The binder covered a surface of the target made mostly of strands, where exposed aromatic and aliphatic side chains lay among acidic residues and arginines. The target was a bacterial Hedgehog/Intein (Hint) domain-containing protein, and the binder was a 79-residue minibinder. All structures and binding outcomes here were computed, and none was measured.

Target sequence: MVVSGIEYLDEGAELFPDGSIHGATLVRDADIQGLPCAGGCDVVFFPGGRLRLARLSRPVVIGGVACAPGIVYVHESGALLNATLAAAHEFAGVPVPAGARVTLDEAGGLLEHSQRLEADQLVGGLPCSAEFHAWVYPDGRPSLVVLASPSVIDGREYPRGAELFLDEGGQVLDWRQVDLDAGRRYKQRVFGVHEAPFE

Starting binder sequence: MDFLLGRKVKKTEEEALEAFHLVRKEAHKKAKELGLEPKIDQYEEGNKIILEVELDGYKYTFIFDKETAKVTSEKEKLN

Predicted starting complex, target first:
Amino acid sequence: MVVSGIEYLDEGAELFPDGSIHGATLVRDADIQGLPCAGGCDVVFFPGGRLRLARLSRPVVIGGVACAPGIVYVHESGALLNATLAAAHEFAGVPVPAGARVTLDEAGGLLEHSQRLEADQLVGGLPCSAEFHAWVYPDGRPSLVVLASPSVIDGREYPRGAELFLDEGGQVLDWRQVDLDAGRRYKQRVFGVHEAPFE
Amino acid sequence: MDFLLGRKVKKTEEEALEAFHLVRKEAHKKAKELGLEPKIDQYEEGNKIILEVELDGYKYTFIFDKETAKVTSEKEKLN
Repeated sequence: MVVSGIEYLDEGAELFPDGSIHGATLVRDADIQGLPCAGGCDVVFFPGGRLRLARLSRPVVIGGVACAPGIVYVHESGALLNATLAAAHEFAGVPVPAGARVTLDEAGGLLEHSQRLEADQLVGGLPCSAEFHAWVYPDGRPSLVVLASPSVIDGREYPRGAELFLDEGGQVLDWRQVDLDAGRRYKQRVFGVHEAPFE
Repeated sequence: MDFLLGRKVKKTEEEALEAFHLVRKEAHKKAKELGLEPKIDQYEEGNKIILEVELDGYKYTFIFDKETAKVTSEKEKLN
């Protein structure tokens, strides 16, 4: 089907009740709302037609932030929500390197970013496994990390391999056990430690 | 609460886990705004990674299928 000069596959397309596209597969690369979207990949819209999610086919600057090819999320306002950085960027004095993912509020403020760990190391005082990217708040305190060794938080002990999701106050919001000994399967599929997140 | 982010977009496993991180973050944010506690569980079953969120009388299920490279989601009313 063709909508506003953009060709989508009919197969697998989902529409909102008013007939506008909720999600569909692009037939070929297309610029949608100023974003270079990859053909053969799906796009998702908010009700009302604002782009919500796409796979970028090439680097693009959104709200002054250089975004790498790959999945991008956009707030309903059109502001960047989440992307991989194509170049290092400083958010209100907080440096974030190229290749990291960032999550931003509607004003462009940094909510959290990913951090590749080169070795098992402390992140905000927690011993974190380098087999996983950490997610940190702007001040470096952990948001989502996997423990490399047991740790006590608020009087409760969490084991090696606990994936902790923490609030800005350092309280555990939820957690799950991951298998740090999954070996090759985990290293190759989940994190690709030696491979860039870019396509 | 609409956690349908990326349900139709092909993803690598890493991209799917990042999408699930965003869902978990949104679930906790919404729960705090409502004065509720979410019930969240994430696990693997066969070739699927599953995220379940219960909040405000609804259960949301997000499934990443490693074979199709797609996330699907369901929402059901509890009771």

The binder's N-terminal loop ran past target D42, R52 and Y73, while its first helix reached from target R55 to W135, F165 and D174. Each trial mutated the parent sequence, meaning the best binder so far, and its mutations were carried forward only if the prediction improved.

In trial 1, L4F/E15D/L17V left predicted binding about the same. In the binder's loop, F4 rested against target E14, H22 and V44, where leucine had only grazed H22. The shorter acid at helix position 15 kept the salt bridge to target R55, and V17 gave up a marginal contact. Extra packing thus brought no net benefit.

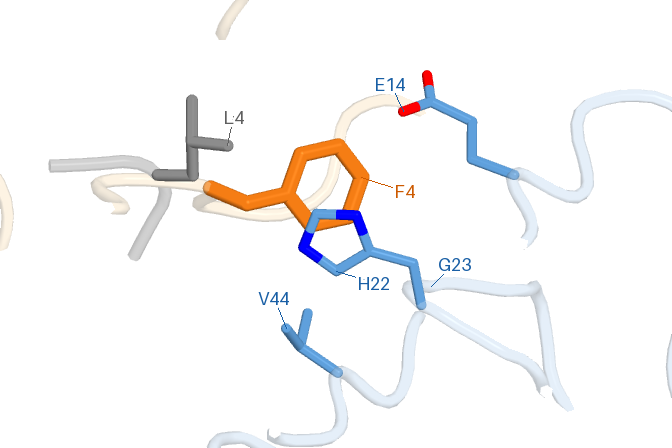
L4F beside target E14, H22 and V44, with the old side chain gray, the new one orange and target residues blue. Throughout, dashed lines are the polar contacts of just the one model drawn; a bond that most other predictions lack is treated as absent in the text.

Trial 2, L22A/K25T/I40V, was predicted to destabilize the complex. On the helix, A22 no longer reached target Y73, and T25 lost lysine's salt bridge to target E112 and most of its contact with F165. Shortening these two side chains probably outweighed the new packing of strand residue V40 against target D174.

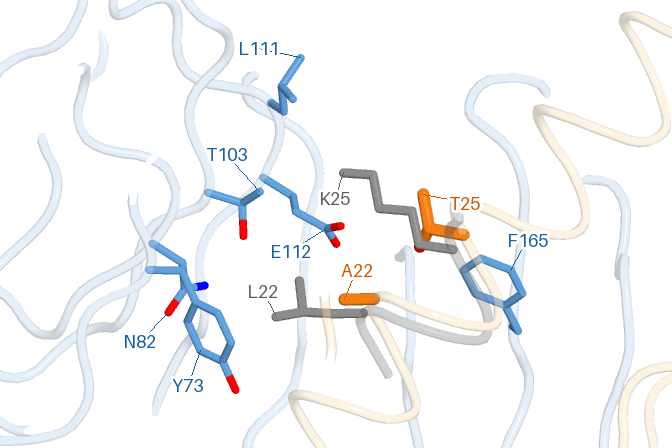
L22A and K25T with target Y73, E112 and F165.

For D2Y/L17W in trial 3, the predicted effect was negative. Loop residue Y2 lay against target P47 and R52, replacing a backbone hydrogen bond to R52. W17 met target F132, V146 and E163 from a previously peripheral helix position. The binder shifted, perhaps to accommodate the rings, but the contacts did not clearly explain the decline.

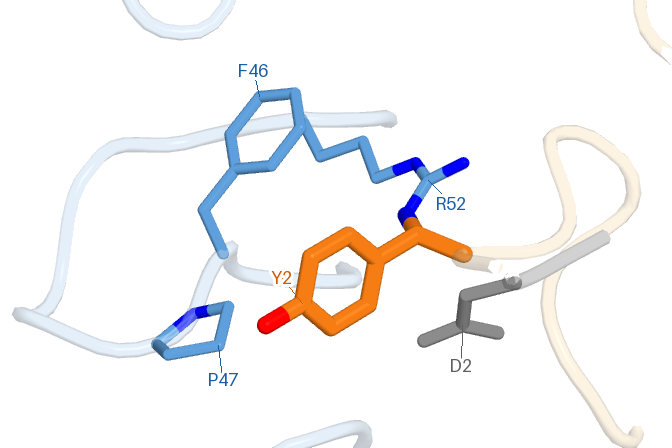
D2Y near target F46, P47 and R52.

Trial 4 introduced E13Q/E14Y, with a neutral predicted effect. Early in the helix, Q13 gained a hydrogen bond and packing with target Y186, whereas Y14 lost glutamate's faint contacts with target H133 and F191. This edge of the interface seemed to matter little.

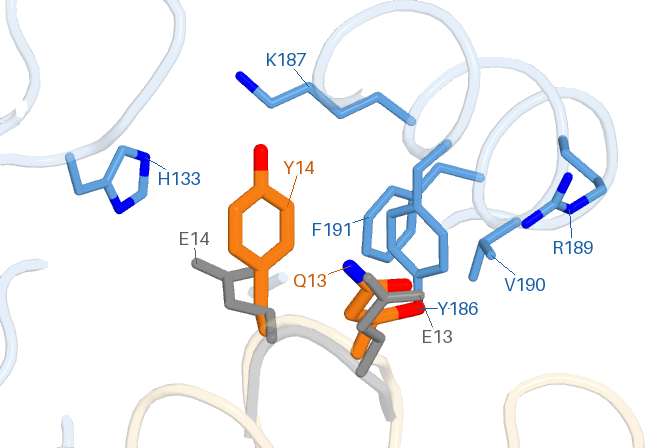
E13Q and E14Y with target H133, Y186 and F191.

With L22E/K25Q in trial 5, predicted binding was far weaker. E22 lost leucine's packing against target Y73, and Q25 still touched target F165 but had no charge to pair with E112. An acid is a poor substitute for leucine against an aromatic ring, although both positions changed together and neither could be blamed alone.

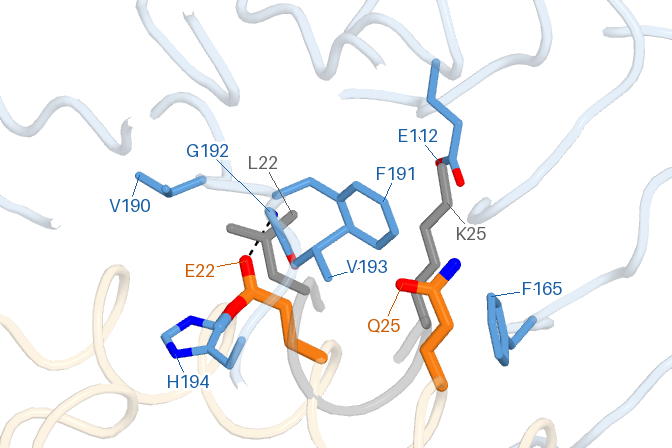
L22E and K25Q with target E112, F165 and F191.

Trial 6, H21K/K25L/K66Q, weakened predicted binding. Helix residue K21 formed a salt bridge with target E112 but lost histidine's packing against E112 and F165, while L25 surrendered its own bridge to E112. Loop residue Q66 removed a positive charge near target R185. Apparently neither that relief nor the relocated bridge made up for the losses.

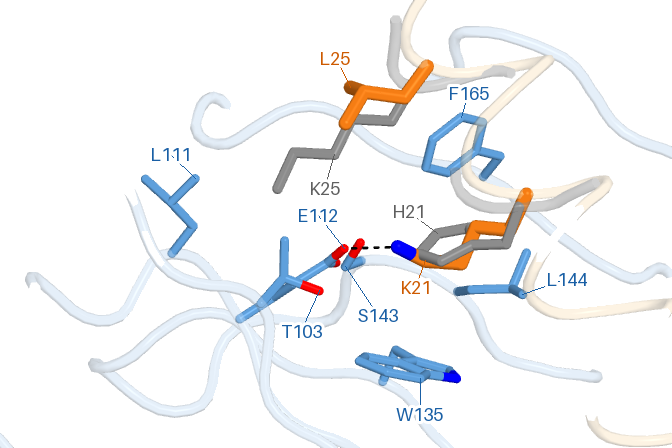
H21K and K25L among target E112, W135, L144 and F165.

V9K/E14A/Q42D, in trial 7, was predicted to destabilize the complex severely. The variant could not be placed reliably, so its contacts were unknown. In the parent sequence, loop residue V9 had nestled against target D42 and L53, strand residue Q42 had leaned on target R176, and binder E14 had hardly participated. Putting charges at two packing positions may have been the cause.

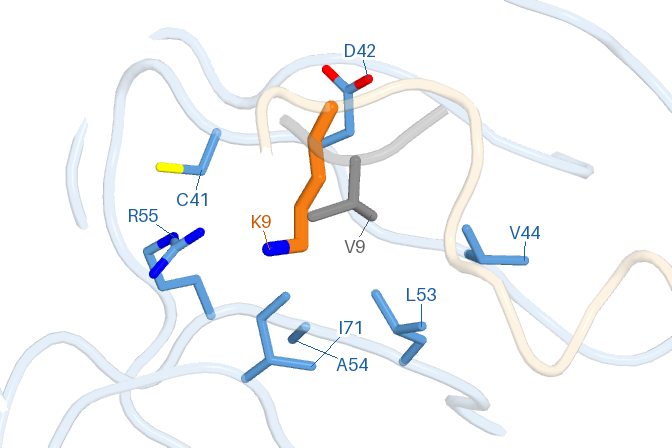
V9K near target D42, L53 and R55, with the variant laid onto the parent's pose.

In trial 8, L17Y/H28F made no appreciable difference to predicted binding. Y17 only brushed target R176, as leucine had. Farther along the helix, F28 kept contact with target F165 and L173 but lost histidine's hydrogen bond to D174. New hydrogen bonds from binder K25 to target Y137 and S143 may have compensated.

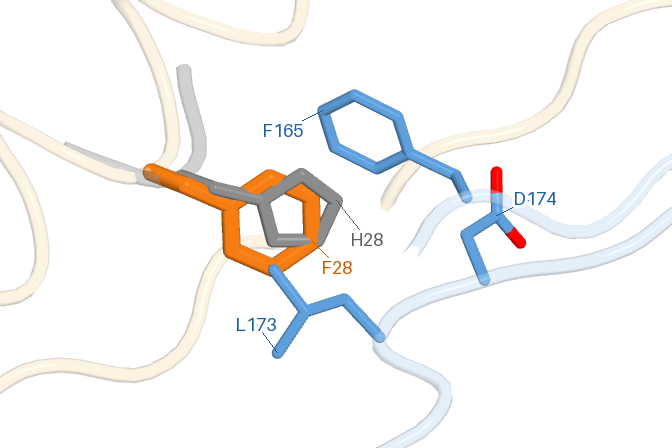
H28F beside target F165, L173 and D174.

Trial 9, R7K/E18N/A19L, was predicted to stabilize the complex. On the helix, N18 exchanged a salt bridge to target R101 and contact with W135 for hydrogen bonds to N82 and R101. L19 settled against target Y73, which alanine had scarcely reached, while loop residue K7 lost arginine's bridge to target E14. An amide can both donate and accept hydrogen bonds, and leucine offers an aromatic ring more nonpolar surface, so either could have helped. All three mutations entered the parent sequence.

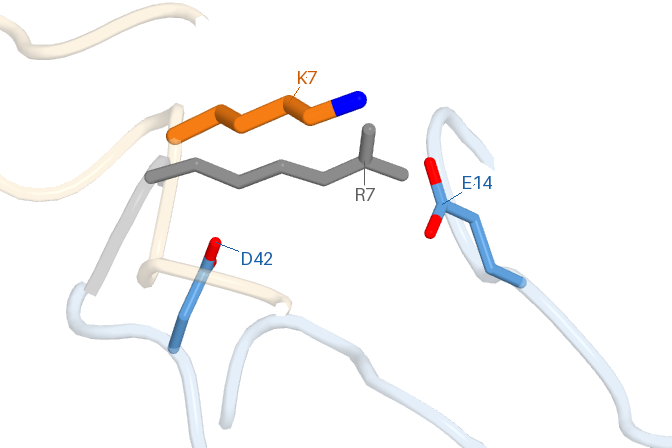
R7K near target E14 and D42, with the earlier binder laid onto the variant's pose.

The predicted effect of E15W/H21Y/H28W in trial 10 was strongly negative, and no dependable pose emerged. The replaced helix residues had made polar bonds to target R55, E112 and D174, respectively. Three larger rings may have crowded the interface, though no contacts were available to confirm this.

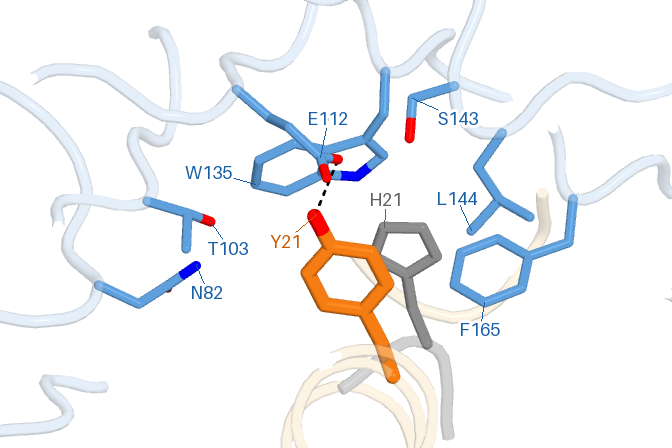
H21Y with target E112, W135, L144 and F165.

Trial 11, G6P/K10D/H28F, left predicted stability essentially unchanged. In the loop, P6 added packing against target E14, H22, G23 and V44. D10 moved a backbone hydrogen bond from target R55 to D42, bringing two acids close together. F28 again lacked the hydrogen bond to target D174, and binder K25 lost its salt bridge. Gains and losses may have cancelled.

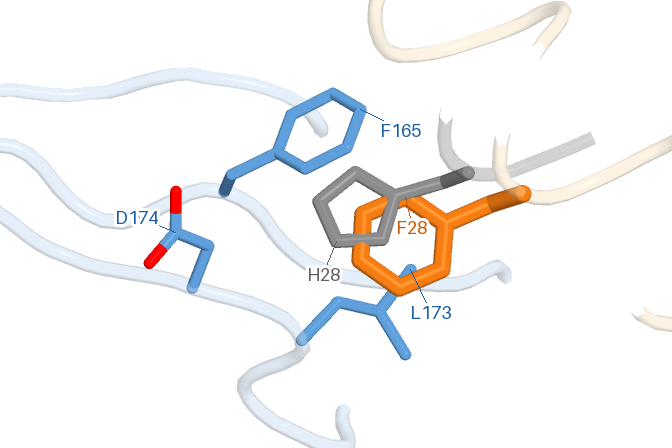
H28F with target F165, L173 and D174.

After K8G/L19A/H21Y in trial 12, predicted binding also held level. Loop position 8 stayed peripheral, and A19 largely withdrew from target Y73. Y21 preserved histidine's packing and its hydrogen bond to target E112, adding another to S143. Tyrosine could therefore fit here, which pointed to the tryptophans as the likelier problem in trial 10.

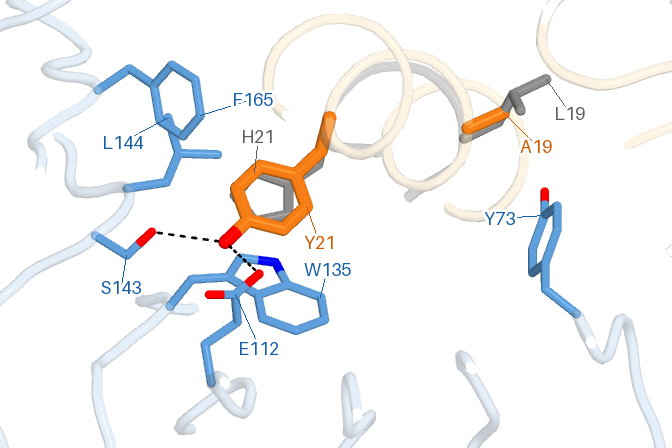
H21Y and L19A with target Y73, E112, S143 and F165.

Predicted binding was weaker with H21M/R24K in trial 13. M21 still met target W135 and L144 but lost E112 and F165. On the next helical turn, K24 bridged only to target D174, where arginine had also engaged E163. A hydrogen-bonding ring and arginine's broad charged group seemed better suited to this acidic, aromatic patch.

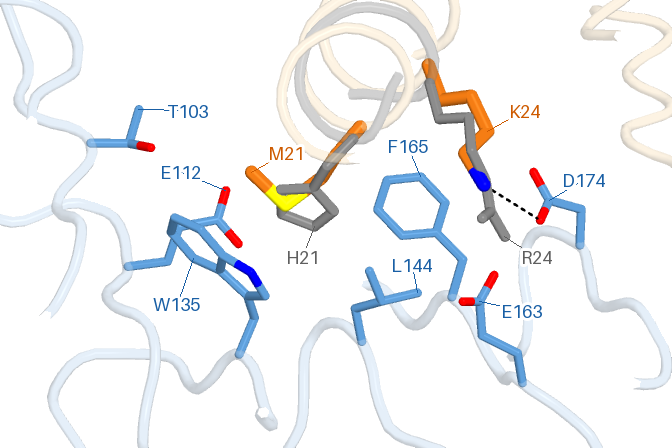
H21M and R24K among target E112, E163, F165 and D174.

Trial 14, L22I/H28Y, had a negative predicted effect. I22 kept leucine's partners, target Y73 and N82. Y28 stayed against target F165 and L173 but hydrogen-bonded to the L173 backbone instead of D174. Altered branching or the longer ring might have caused the accompanying shift in pose, but the contacts left the decline unexplained.

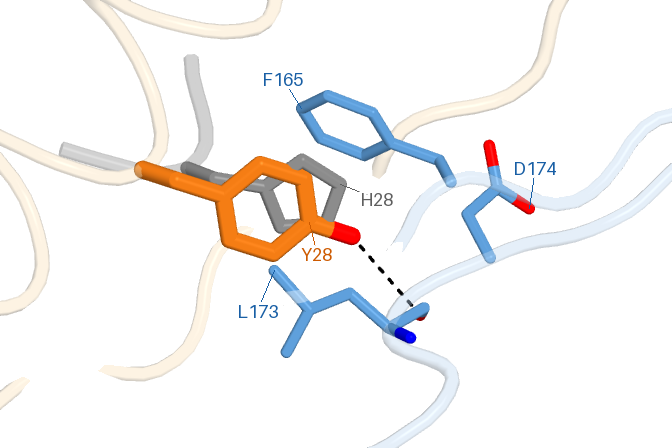
H28Y beside target F165, L173 and D174.

In trial 15, K8P/K25R made predicted binding stronger. R25 retained lysine's interactions with target E112, Y137, S143 and F165 and added a hydrogen bond to the backbone of L166, consistent with arginine's extra donors. P8 only skimmed target D42, but its loop rearranged contacts, bringing binder F3 onto target L81. Proline's stiffness may have contributed, and both mutations were kept.

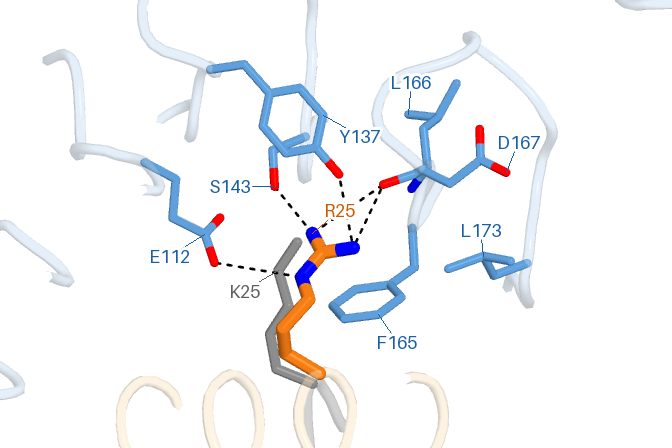
K25R among target E112, Y137, S143, F165 and L166.

The best design overall carried R7K/K8P/E18N/A19L/K25R. Its interface was modelled with confidence, and its predicted binding was far stronger than that of the starting binder.

Final binder sequence: MDFLLGKPVKKTEEEALNLFHLVRREAHKKAKELGLEPKIDQYEEGNKIILEVELDGYKYTFIFDKETAKVTSEKEKLN

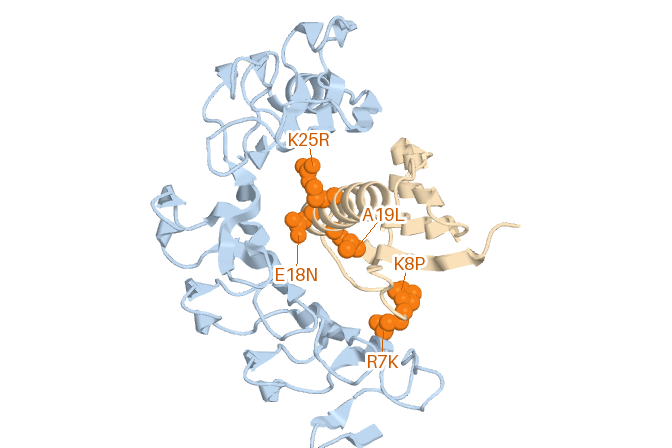
The final complex, with the target pale blue, the binder pale orange and side chains that differ from the start as orange spheres.

Against this target, the predictions favored a helix combining packing with polar bonds around target E112 and F165. That meant a hydrogen-bonding ring, histidine or tyrosine, at binder position 21, arginines at 24 and 25, and histidine or phenylalanine at 28. They also favored leucine at 22 against target Y73, an acid at 15 facing target R55, and valine at 9. Binder K7, P8, N18 and L19, like R25, were supported only in combination, and alanine could replace L19 in one variant.

The changes to avoid, each likewise seen only alongside others, were shrinking or charging binder position 22, neutralizing 25, removing the ring at 21, charging 9 and 42, and placing tryptophans along the helix. Extra contacts at the edges of the interface did not reliably strengthen predicted binding.